The target is the bacterial sulfur carrier protein ThiS.

Target sequence: MLQILPSALFNNEVVVEIIVNGKKAECGEGKTVCELLSGLCVAPERTVVELRGEILSRELFAETVLCEGDKIEIIRFVGGG

Starting antibody Fv, numbered sequentially along each chain: VH: QVQLVQSGAEVKKPGASVKVSCKASGYTLTDDWVHWVRQAPGQGLEWMGEIFFSDGDTNYNEKFKSRVTMTRDTSTSTVYMELSSLRSEDTAVYYCARSYDPTHYDLWGQGTTVTVSS VL: DIQMTQSPSSLSASVGDRVTITCRASQGIRLILAWYQQKPGKAPKLLIYSAKKLETGVPSRFSGSGSGTDFTFTISSLQPEDIATYYCQQIYGSPVTFGQGTKLEIK

Backbone model:
Amino acid sequence: MLQILPSALFNNEVVVEIIVNGKKAECGEGKTVCELLSGLCVAPERTVVELRGEILSRELFAETVLCEGDKIEIIRFVGGG
Amino acid sequence: QVQLVQSGAEVKKPGASVKVSCKASGYTLTDDWVHWVRQAPGQGLEWMGEIFFSDGDTNYNEKFKSRVTMTRDTSTSTVYMELSSLRSEDTAVYYCARSYDPTHYDLWGQGTTVTVSS
Amino acid sequence: DIQMTQSPSSLSASVGDRVTITCRASQGIRLILAWYQQKPGKAPKLLIYSAKKLETGVPSRFSGSGSGTDFTFTISSLQPEDIATYYCQQIYGSPVTFGQGTKLEIK
Repeated sequence: MLQILPSALFNNEVVVEIIVNGKKAECGEGKTVCELLSGLCVAPERTVVELRGEILSRELFAETVLCEGDKIEIIRFVGGG
Repeated sequence: QVQLVQSGAEVKKPGASVKVSCKASGYTLTDDWVHWVRQAPGQGLEWMGEIFFSDGDTNYNEKFKSRVTMTRDTSTSTVYMELSSLRSEDTAVYYCARSYDPTHYDLWGQGTTVTVSS
Repeated sequence: DIQMTQSPSSLSASVGDRVTITCRASQGIRLILAWYQQKPGKAPKLLIYSAKKLETGVPSRFSGSGSGTDFTFTISSLQPEDIATYYCQQIYGSPVTFGQGTKLEIK
């Protein structure tokens, strides 16, 4: 009698819960701020990021990893349009 | 040495136009904003507008929008600000300033004195 | 437009004094405020950005604090080379605006 085990394929993704502009969101564990902005189609050169109550310098977007419970404010510098 | 180098002083009559250049030296402008800020004698700083170097997108202060044009030349890493229909009140030092991180200006040109007199 | 009001407009202090300059925004700008130093005949120079971050190469006697609408710039021990006019700047909203400036002199 063989027992069919569930596929483990969907268990490989680990997510963390963050707060983006006051709303709960999930992102993959290890995702950077740069990757979050890319997924939101937001240009980093026109964007100010406040993370954990501090302004995050643009040059740090690619190396800054989002963690469980992080509060991030994404402020777009809109040049019209 | 990384710097923004502006064109020389200009003397103009009312009604004329002036075009000031701002060239990056020691590095190449890419994904940077360049802003223009002027300062009348004995006065504070007044923002005129900005241009994104990569695509030439511009935002102008409504005060100047009908008279100002900002352009760039990617081959020379240079931006330009042209102000038309000059008046005596346009007498000022005109600065360009770079913003890589949009929260601040980390590099300023030396300034260009524009004098408008009859 | 977001108005930036600096206080005081001018001050005179002695070498070694603690100097404080304030900047008030007419509406909330979060932490998006910078401080510049301008010496006569020179372009402004960035000292502080994002309300409290010290620019590279700026002496540690300079500092900034505040958020929202009320911001403070401090020189912990005034030096002779600090004679200048100081400006705050918001870039949170368009148009970009500066405070009217604070002229600092040594007594």

Every structure and binding outcome described here is computed rather than measured.

With serine in place of heavy-chain Asp55, histidine in place of Asn59 and serine in place of Asp101, the first mutant is predicted to prove an inferior binder. In the starting design, Asp55 forms a salt bridge with target Arg46, Asn59 rests against target Gly79, and Asp101 hydrogen-bonds to the backbone of target Arg58. The mutant yields no reliable pose, so the mutations' separate effects are unknown.

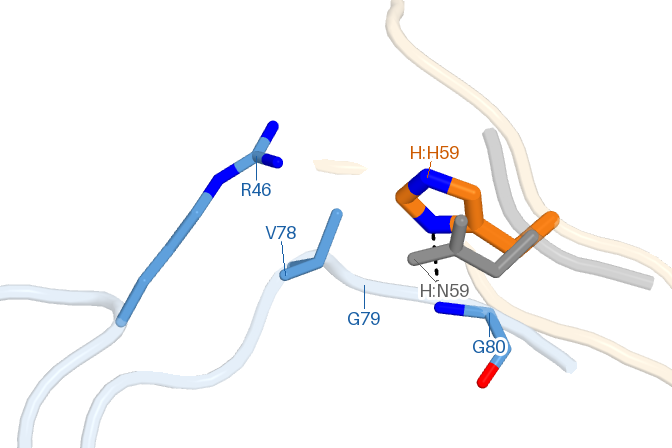
Histidine (orange) in place of heavy-chain Asn59 (gray), with target Arg46 and Val78 to Gly80 (blue). Throughout, dashed lines are the polar contacts of just the one model drawn; some don't hold up in repeat predictions, and the text doesn't count them.

With tyrosine in place of heavy-chain Phe52, glutamate in place of heavy-chain Asn59 and isoleucine in place of light-chain Leu31, the binder appears in the prediction to bind about as tightly. Tyr52 still lies against target Glu45, and Glu59 gains a hydrogen bond to the target's Gly79 backbone. Ile31 touches target Ile55 but no longer Glu54. Gains and losses may cancel, and the starting design remains the working design.

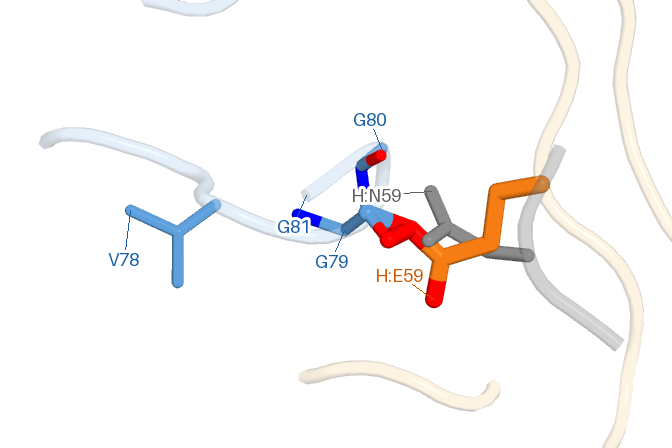
Glutamate in place of heavy-chain Asn59, with target Val78 to Gly81.

With histidine in place of heavy-chain Asp101, tyrosine in place of light-chain Arg30 and methionine in place of light-chain Leu31, the modelled binder holds the target less firmly. No dependable pose emerges. Tyrosine cannot reproduce the salt bridge from Arg30 to target Glu50, which is one plausible cost among the three mutations.

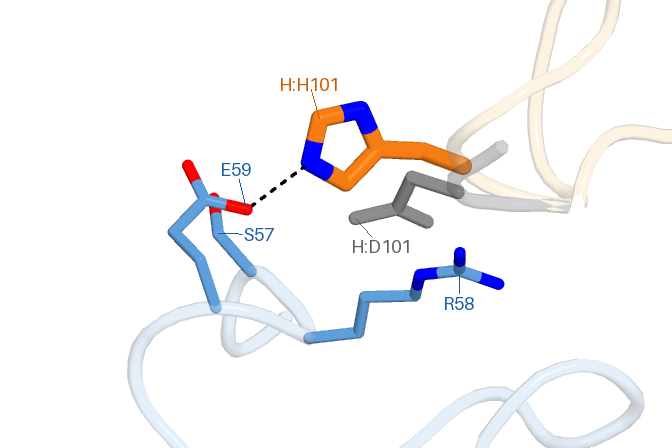
Histidine in place of heavy-chain Asp101, with target Ser57, Arg58 and Glu59.

Asparagine in place of heavy-chain Asp31 gives a roughly equivalent predicted binder and is not adopted. This CDR-H1 residue hydrogen-bonds to target Arg58 through its own backbone both before and after, which suggests that its charge matters little.

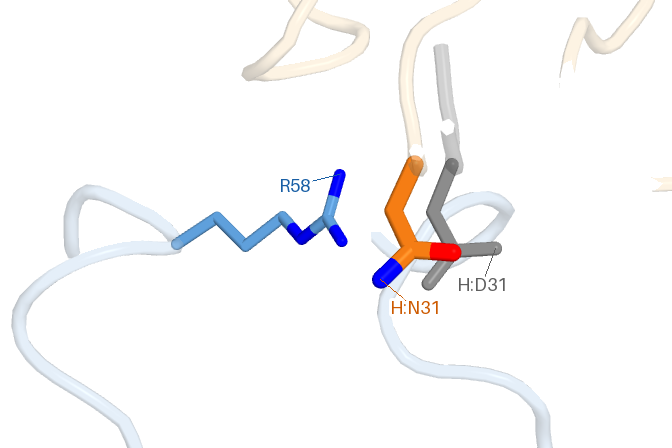
Asparagine in place of heavy-chain Asp31, with target Arg58.

With asparagine in place of light-chain Ser50, the binder is computed to bind more tightly, and this mutant becomes the working design. Both side chains sit against target Ile55 from CDR-L2, while light-chain Lys53 loses its hydrogen bond to the Ile55 backbone. The contacts do not explain the gain.

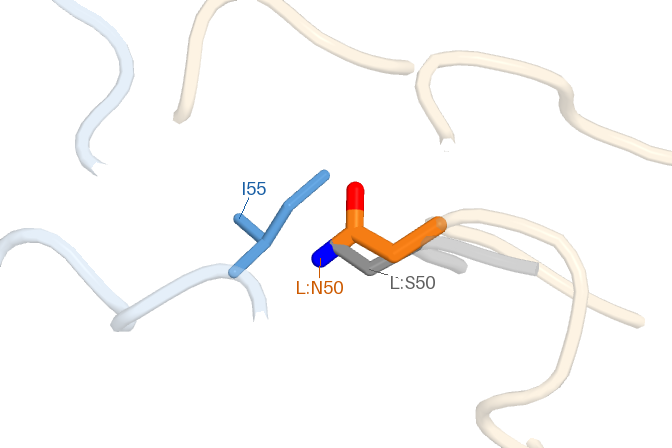
Asparagine in place of light-chain Ser50, with target Ile55.

With phenylalanine in place of heavy-chain Trp33, tyrosine in place of light-chain Leu31 and serine in place of light-chain Asn50, the predicted hold on the target is far weaker. Phe33 touches target Glu45 as well as Arg46, and Tyr31 adds a hydrogen bond to target Glu50, yet these additions do not rescue the mutant. Undoing the favorable Asn50 probably contributes to the loss.

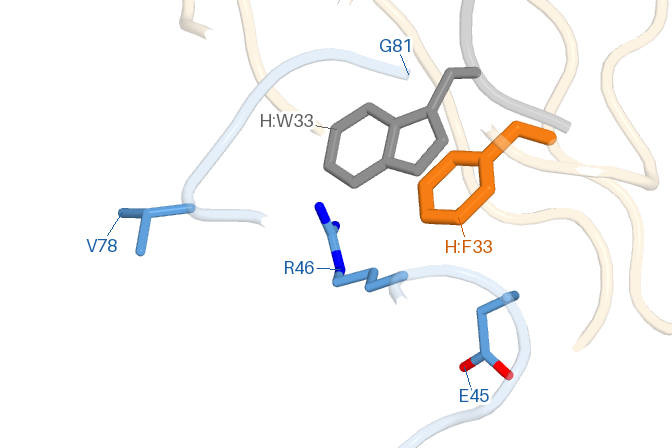
Phenylalanine in place of heavy-chain Trp33, with target Glu45, Arg46, Val78 and Gly81.

With tryptophan in place of both heavy-chain Asp31 and Asp101, and asparagine in place of light-chain Lys52, the mutant is expected to prove a far inferior binder. It has no trustworthy pose. Two bulky rings replace small residues that hydrogen-bond to target Arg58, and the charge that paired Lys52 with target Glu54 is gone. Crowding or lost polar contacts could be responsible.

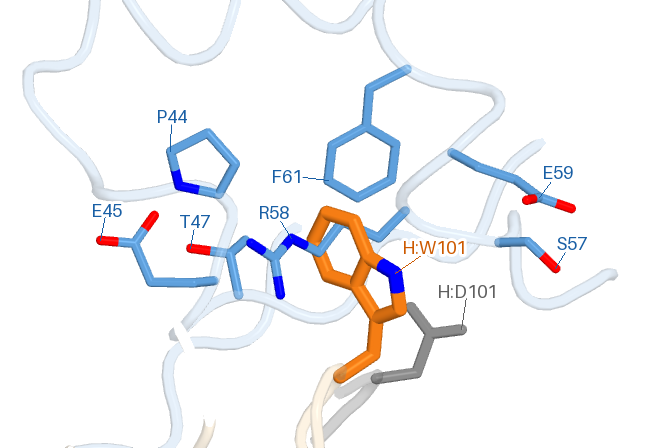
Tryptophan in place of heavy-chain Asp101, laid onto the working design's pose, with target residues including Ser57, Arg58 and Glu59.

With serine in place of heavy-chain Asp31, the modelled binder appears to bind about as tightly, and the working design stands. The bond from its backbone to target Arg58 persists, again consistent with a contact that needs no particular side chain.

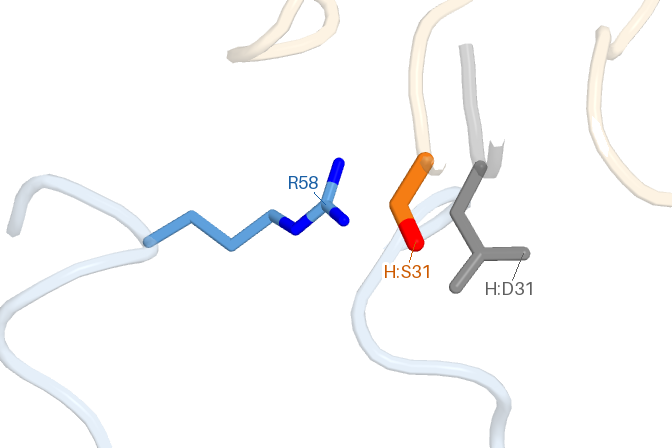
Serine in place of heavy-chain Asp31, with target Arg58.

With tyrosine in place of heavy-chain Trp33, glutamate in place of heavy-chain Asp57 and serine in place of light-chain Asn50, the binder is predicted to hold the target less firmly. Tyr33 adds a hydrogen bond to target Arg46, and Glu57 preserves the salt bridge to that same arginine. These contacts offer no obvious cause, although the return to Ser50 is again a suspect.

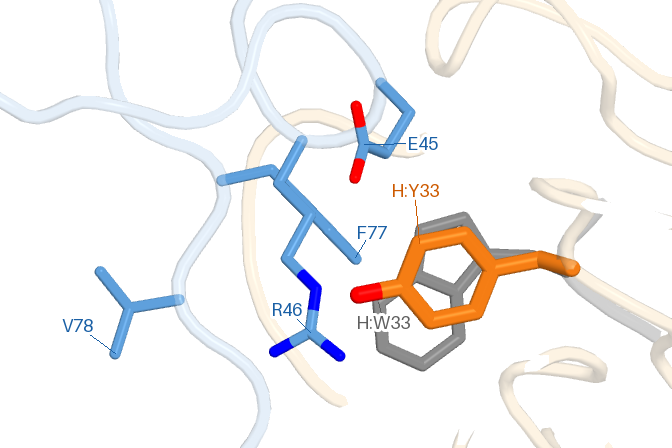
Tyrosine in place of heavy-chain Trp33, with target Glu45, Arg46, Phe77 and Val78.

Phenylalanine in place of light-chain Leu31 makes an inferior binder in the prediction. The ring keeps contact with target Ile55 and reaches target Glu50, but light-chain Lys52 loses its salt bridge with target Glu54. An aromatic group here may disturb the neighboring polar contact.

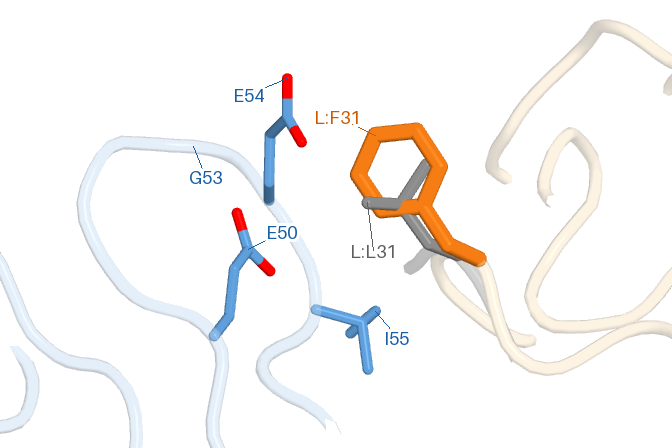
Phenylalanine in place of light-chain Leu31, with target Glu50, Gly53, Glu54 and Ile55.

With tryptophan in place of heavy-chain Asp57, asparagine in place of light-chain Leu31 and isoleucine in place of light-chain Tyr92, computed binding is less tight. Trp57 lies against target Arg46 but cannot form the salt bridge. Asn31 only grazes target Ile55, and Ile92 keeps target Phe77 while losing Ile75. Both charge pairing and hydrophobic contact suffer, and either could account for the decline.

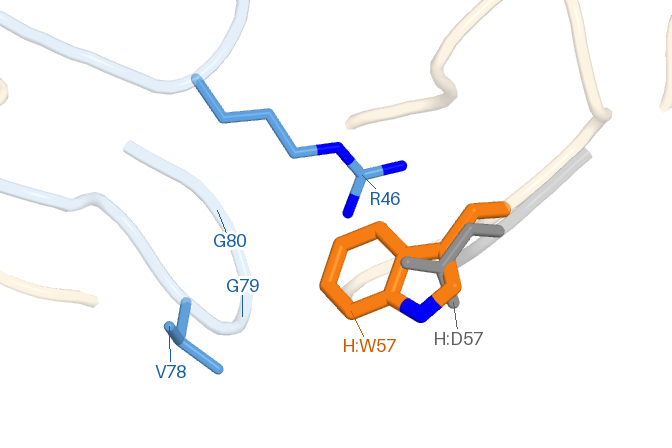
Tryptophan in place of heavy-chain Asp57, with target Arg46 and Val78 to Gly80.

With histidine in place of heavy-chain Pro102, the modelled binder holds the target more firmly and becomes the working design. The CDR-H3 proline only brushes the target, whereas histidine settles against target Phe77. Its neighbor Asp101 also gains a hydrogen bond to target Ser57. Better contact with the aromatic ring plausibly helps, even though light-chain Arg30 loses touch with target Ile75.

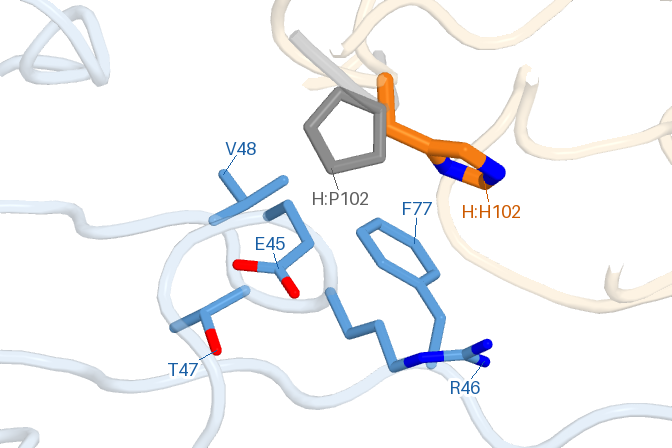
Histidine in place of heavy-chain Pro102, with target Glu45 to Val48 and Phe77.

With asparagine in place of both heavy-chain Asp101 and light-chain Arg30, and methionine in place of light-chain Ile91, the mutant is predicted to prove a far inferior binder. No credible pose is found. Ile91 had only marginal contact with target Phe77, whereas Asp101 bonded to target Ser57 and Arg58, and Arg30 paired with target Glu50. The two lost charges are the likelier causes, though neither is tested alone.

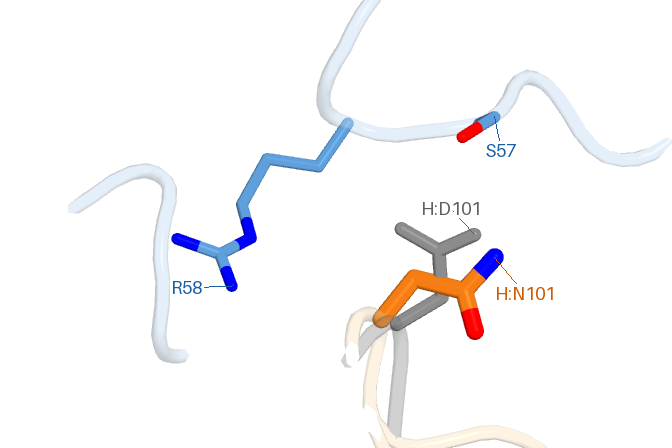
Asparagine in place of heavy-chain Asp101, laid onto the working design's pose, with target Ser57 and Arg58.

With glycine in place of heavy-chain Asp31, tryptophan in place of heavy-chain Phe52 and histidine in place of light-chain Lys52, the binder appears in the model to bind more tightly. Gly31 keeps the backbone bond to target Arg58, Trp52 presents a broader ring to target Glu45, and His52 trades the salt bridge with target Glu54 for a hydrogen bond. Heavy-chain Tyr100 also reaches target Glu59. The gain cannot be assigned to one mutation, and all three enter the working design.

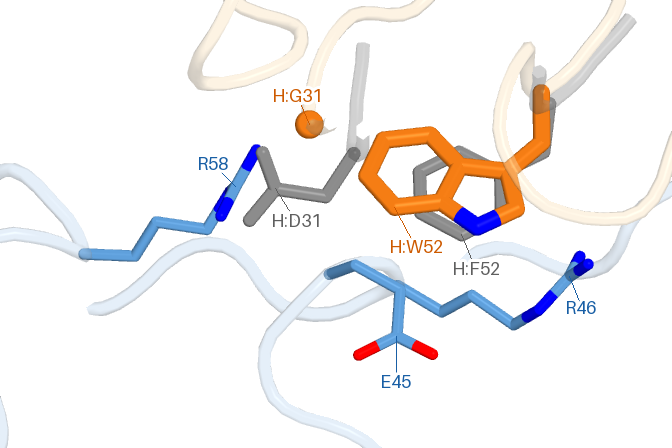
Tryptophan in place of heavy-chain Phe52 and glycine in place of Asp31, with target Glu45, Arg46 and Arg58.

With phenylalanine in place of light-chain Asn50, the binder is computed to hold the target far less firmly. The ring still meets target Ile55, but heavy-chain Asp101 loses target Ser57 and heavy-chain Tyr100 loses target Glu59. The extra bulk may shift how CDR-H3 sits on the target.

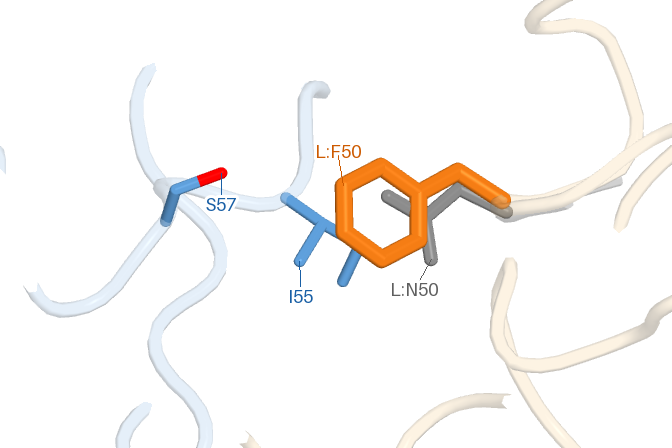
Phenylalanine in place of light-chain Asn50, with target Ile55 and Ser57.

With aspartate in place of both heavy-chain Gly31 and Asn59, and alanine in place of heavy-chain Ser99, the mutant is expected to prove a superior binder and becomes the working design. The restored Asp31 keeps the backbone bond and touches target Glu45, while heavy-chain Trp52 extends to target Arg46. Asp59 leaves target Gly79 and Gly80 and only skims Phe77, and position 99 makes no stable contact in either form. Heavy-chain Trp33 loses a hydrogen bond to the target's Glu45 backbone. These mixed changes leave the source of the gain unclear.

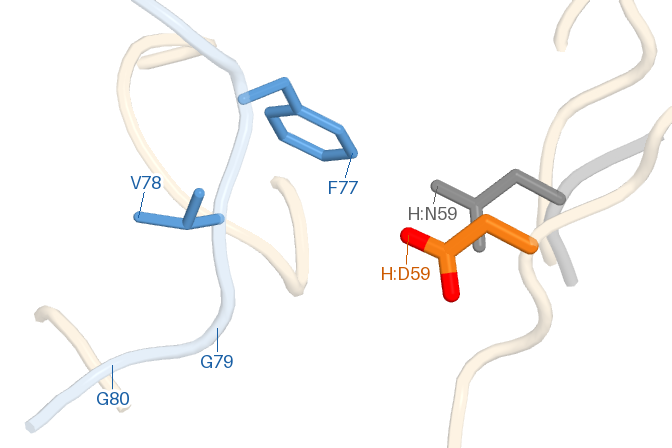
Aspartate in place of heavy-chain Asn59, with target Phe77 to Gly80.

With aspartate in place of light-chain Ser94, predicted binding is about as tight, and the mutation is not kept. Serine touches target Phe77, whereas aspartate makes no lasting contact, suggesting that this CDR-L3 contact contributes little.

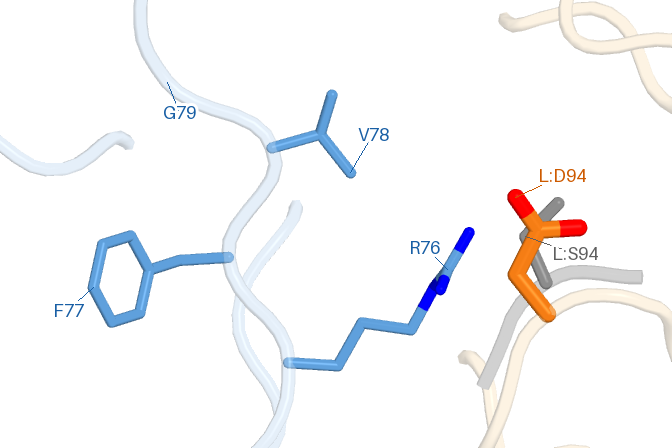
Aspartate in place of light-chain Ser94, with target Arg76 to Gly79.

The best design overall is predicted to bind far better than the start, with a confidently modelled interface. It carries heavy-chain Trp52, Asp59, Ala99 and His102, and light-chain Asn50 and His52.

Final sequence: VH: QVQLVQSGAEVKKPGASVKVSCKASGYTLTDDWVHWVRQAPGQGLEWMGEIWFSDGDTDYNEKFKSRVTMTRDTSTSTVYMELSSLRSEDTAVYYCARAYDHTHYDLWGQGTTVTVSS VL: DIQMTQSPSSLSASVGDRVTITCRASQGIRLILAWYQQKPGKAPKLLIYNAHKLETGVPSRFSGSGSGTDFTFTISSLQPEDIATYYCQQIYGSPVTFGQGTKLEIK

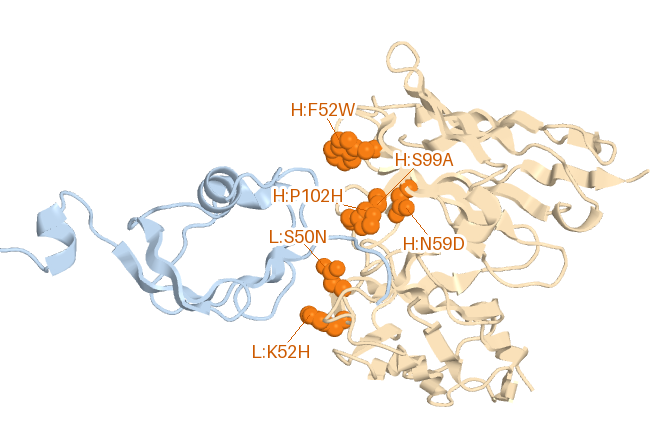
The final complex, with the target pale blue, the binder pale orange and side chains that differ from the start as orange spheres.

The predictions favor a binder that surrounds target Arg46 with acidic and aromatic side chains, here heavy-chain Asp55, Asp57, Trp33 and Trp52. At target Ser57 to Glu59, they favor the packing and hydrogen bonds of heavy-chain Tyr100 and Asp101. Heavy-chain position 31 reaches target Arg58 through its backbone and tolerates several small residues. Target Phe77 suits a ring at heavy-chain position 102, where histidine improves on proline.

On the light-chain side, the favored design pairs Arg30 with target Glu50, offers target Glu54 a hydrogen-bonding partner at position 52, and covers target Ile75 with Ile32 and Tyr92. Target Ile55 is best met by an aliphatic residue at position 31 and asparagine at position 50, and phenylalanine at either position weakens predicted binding. Replacing heavy-chain Asp101 or light-chain Arg30 also looks risky: every such mutant lacks a reliable pose, although each carries other mutations too.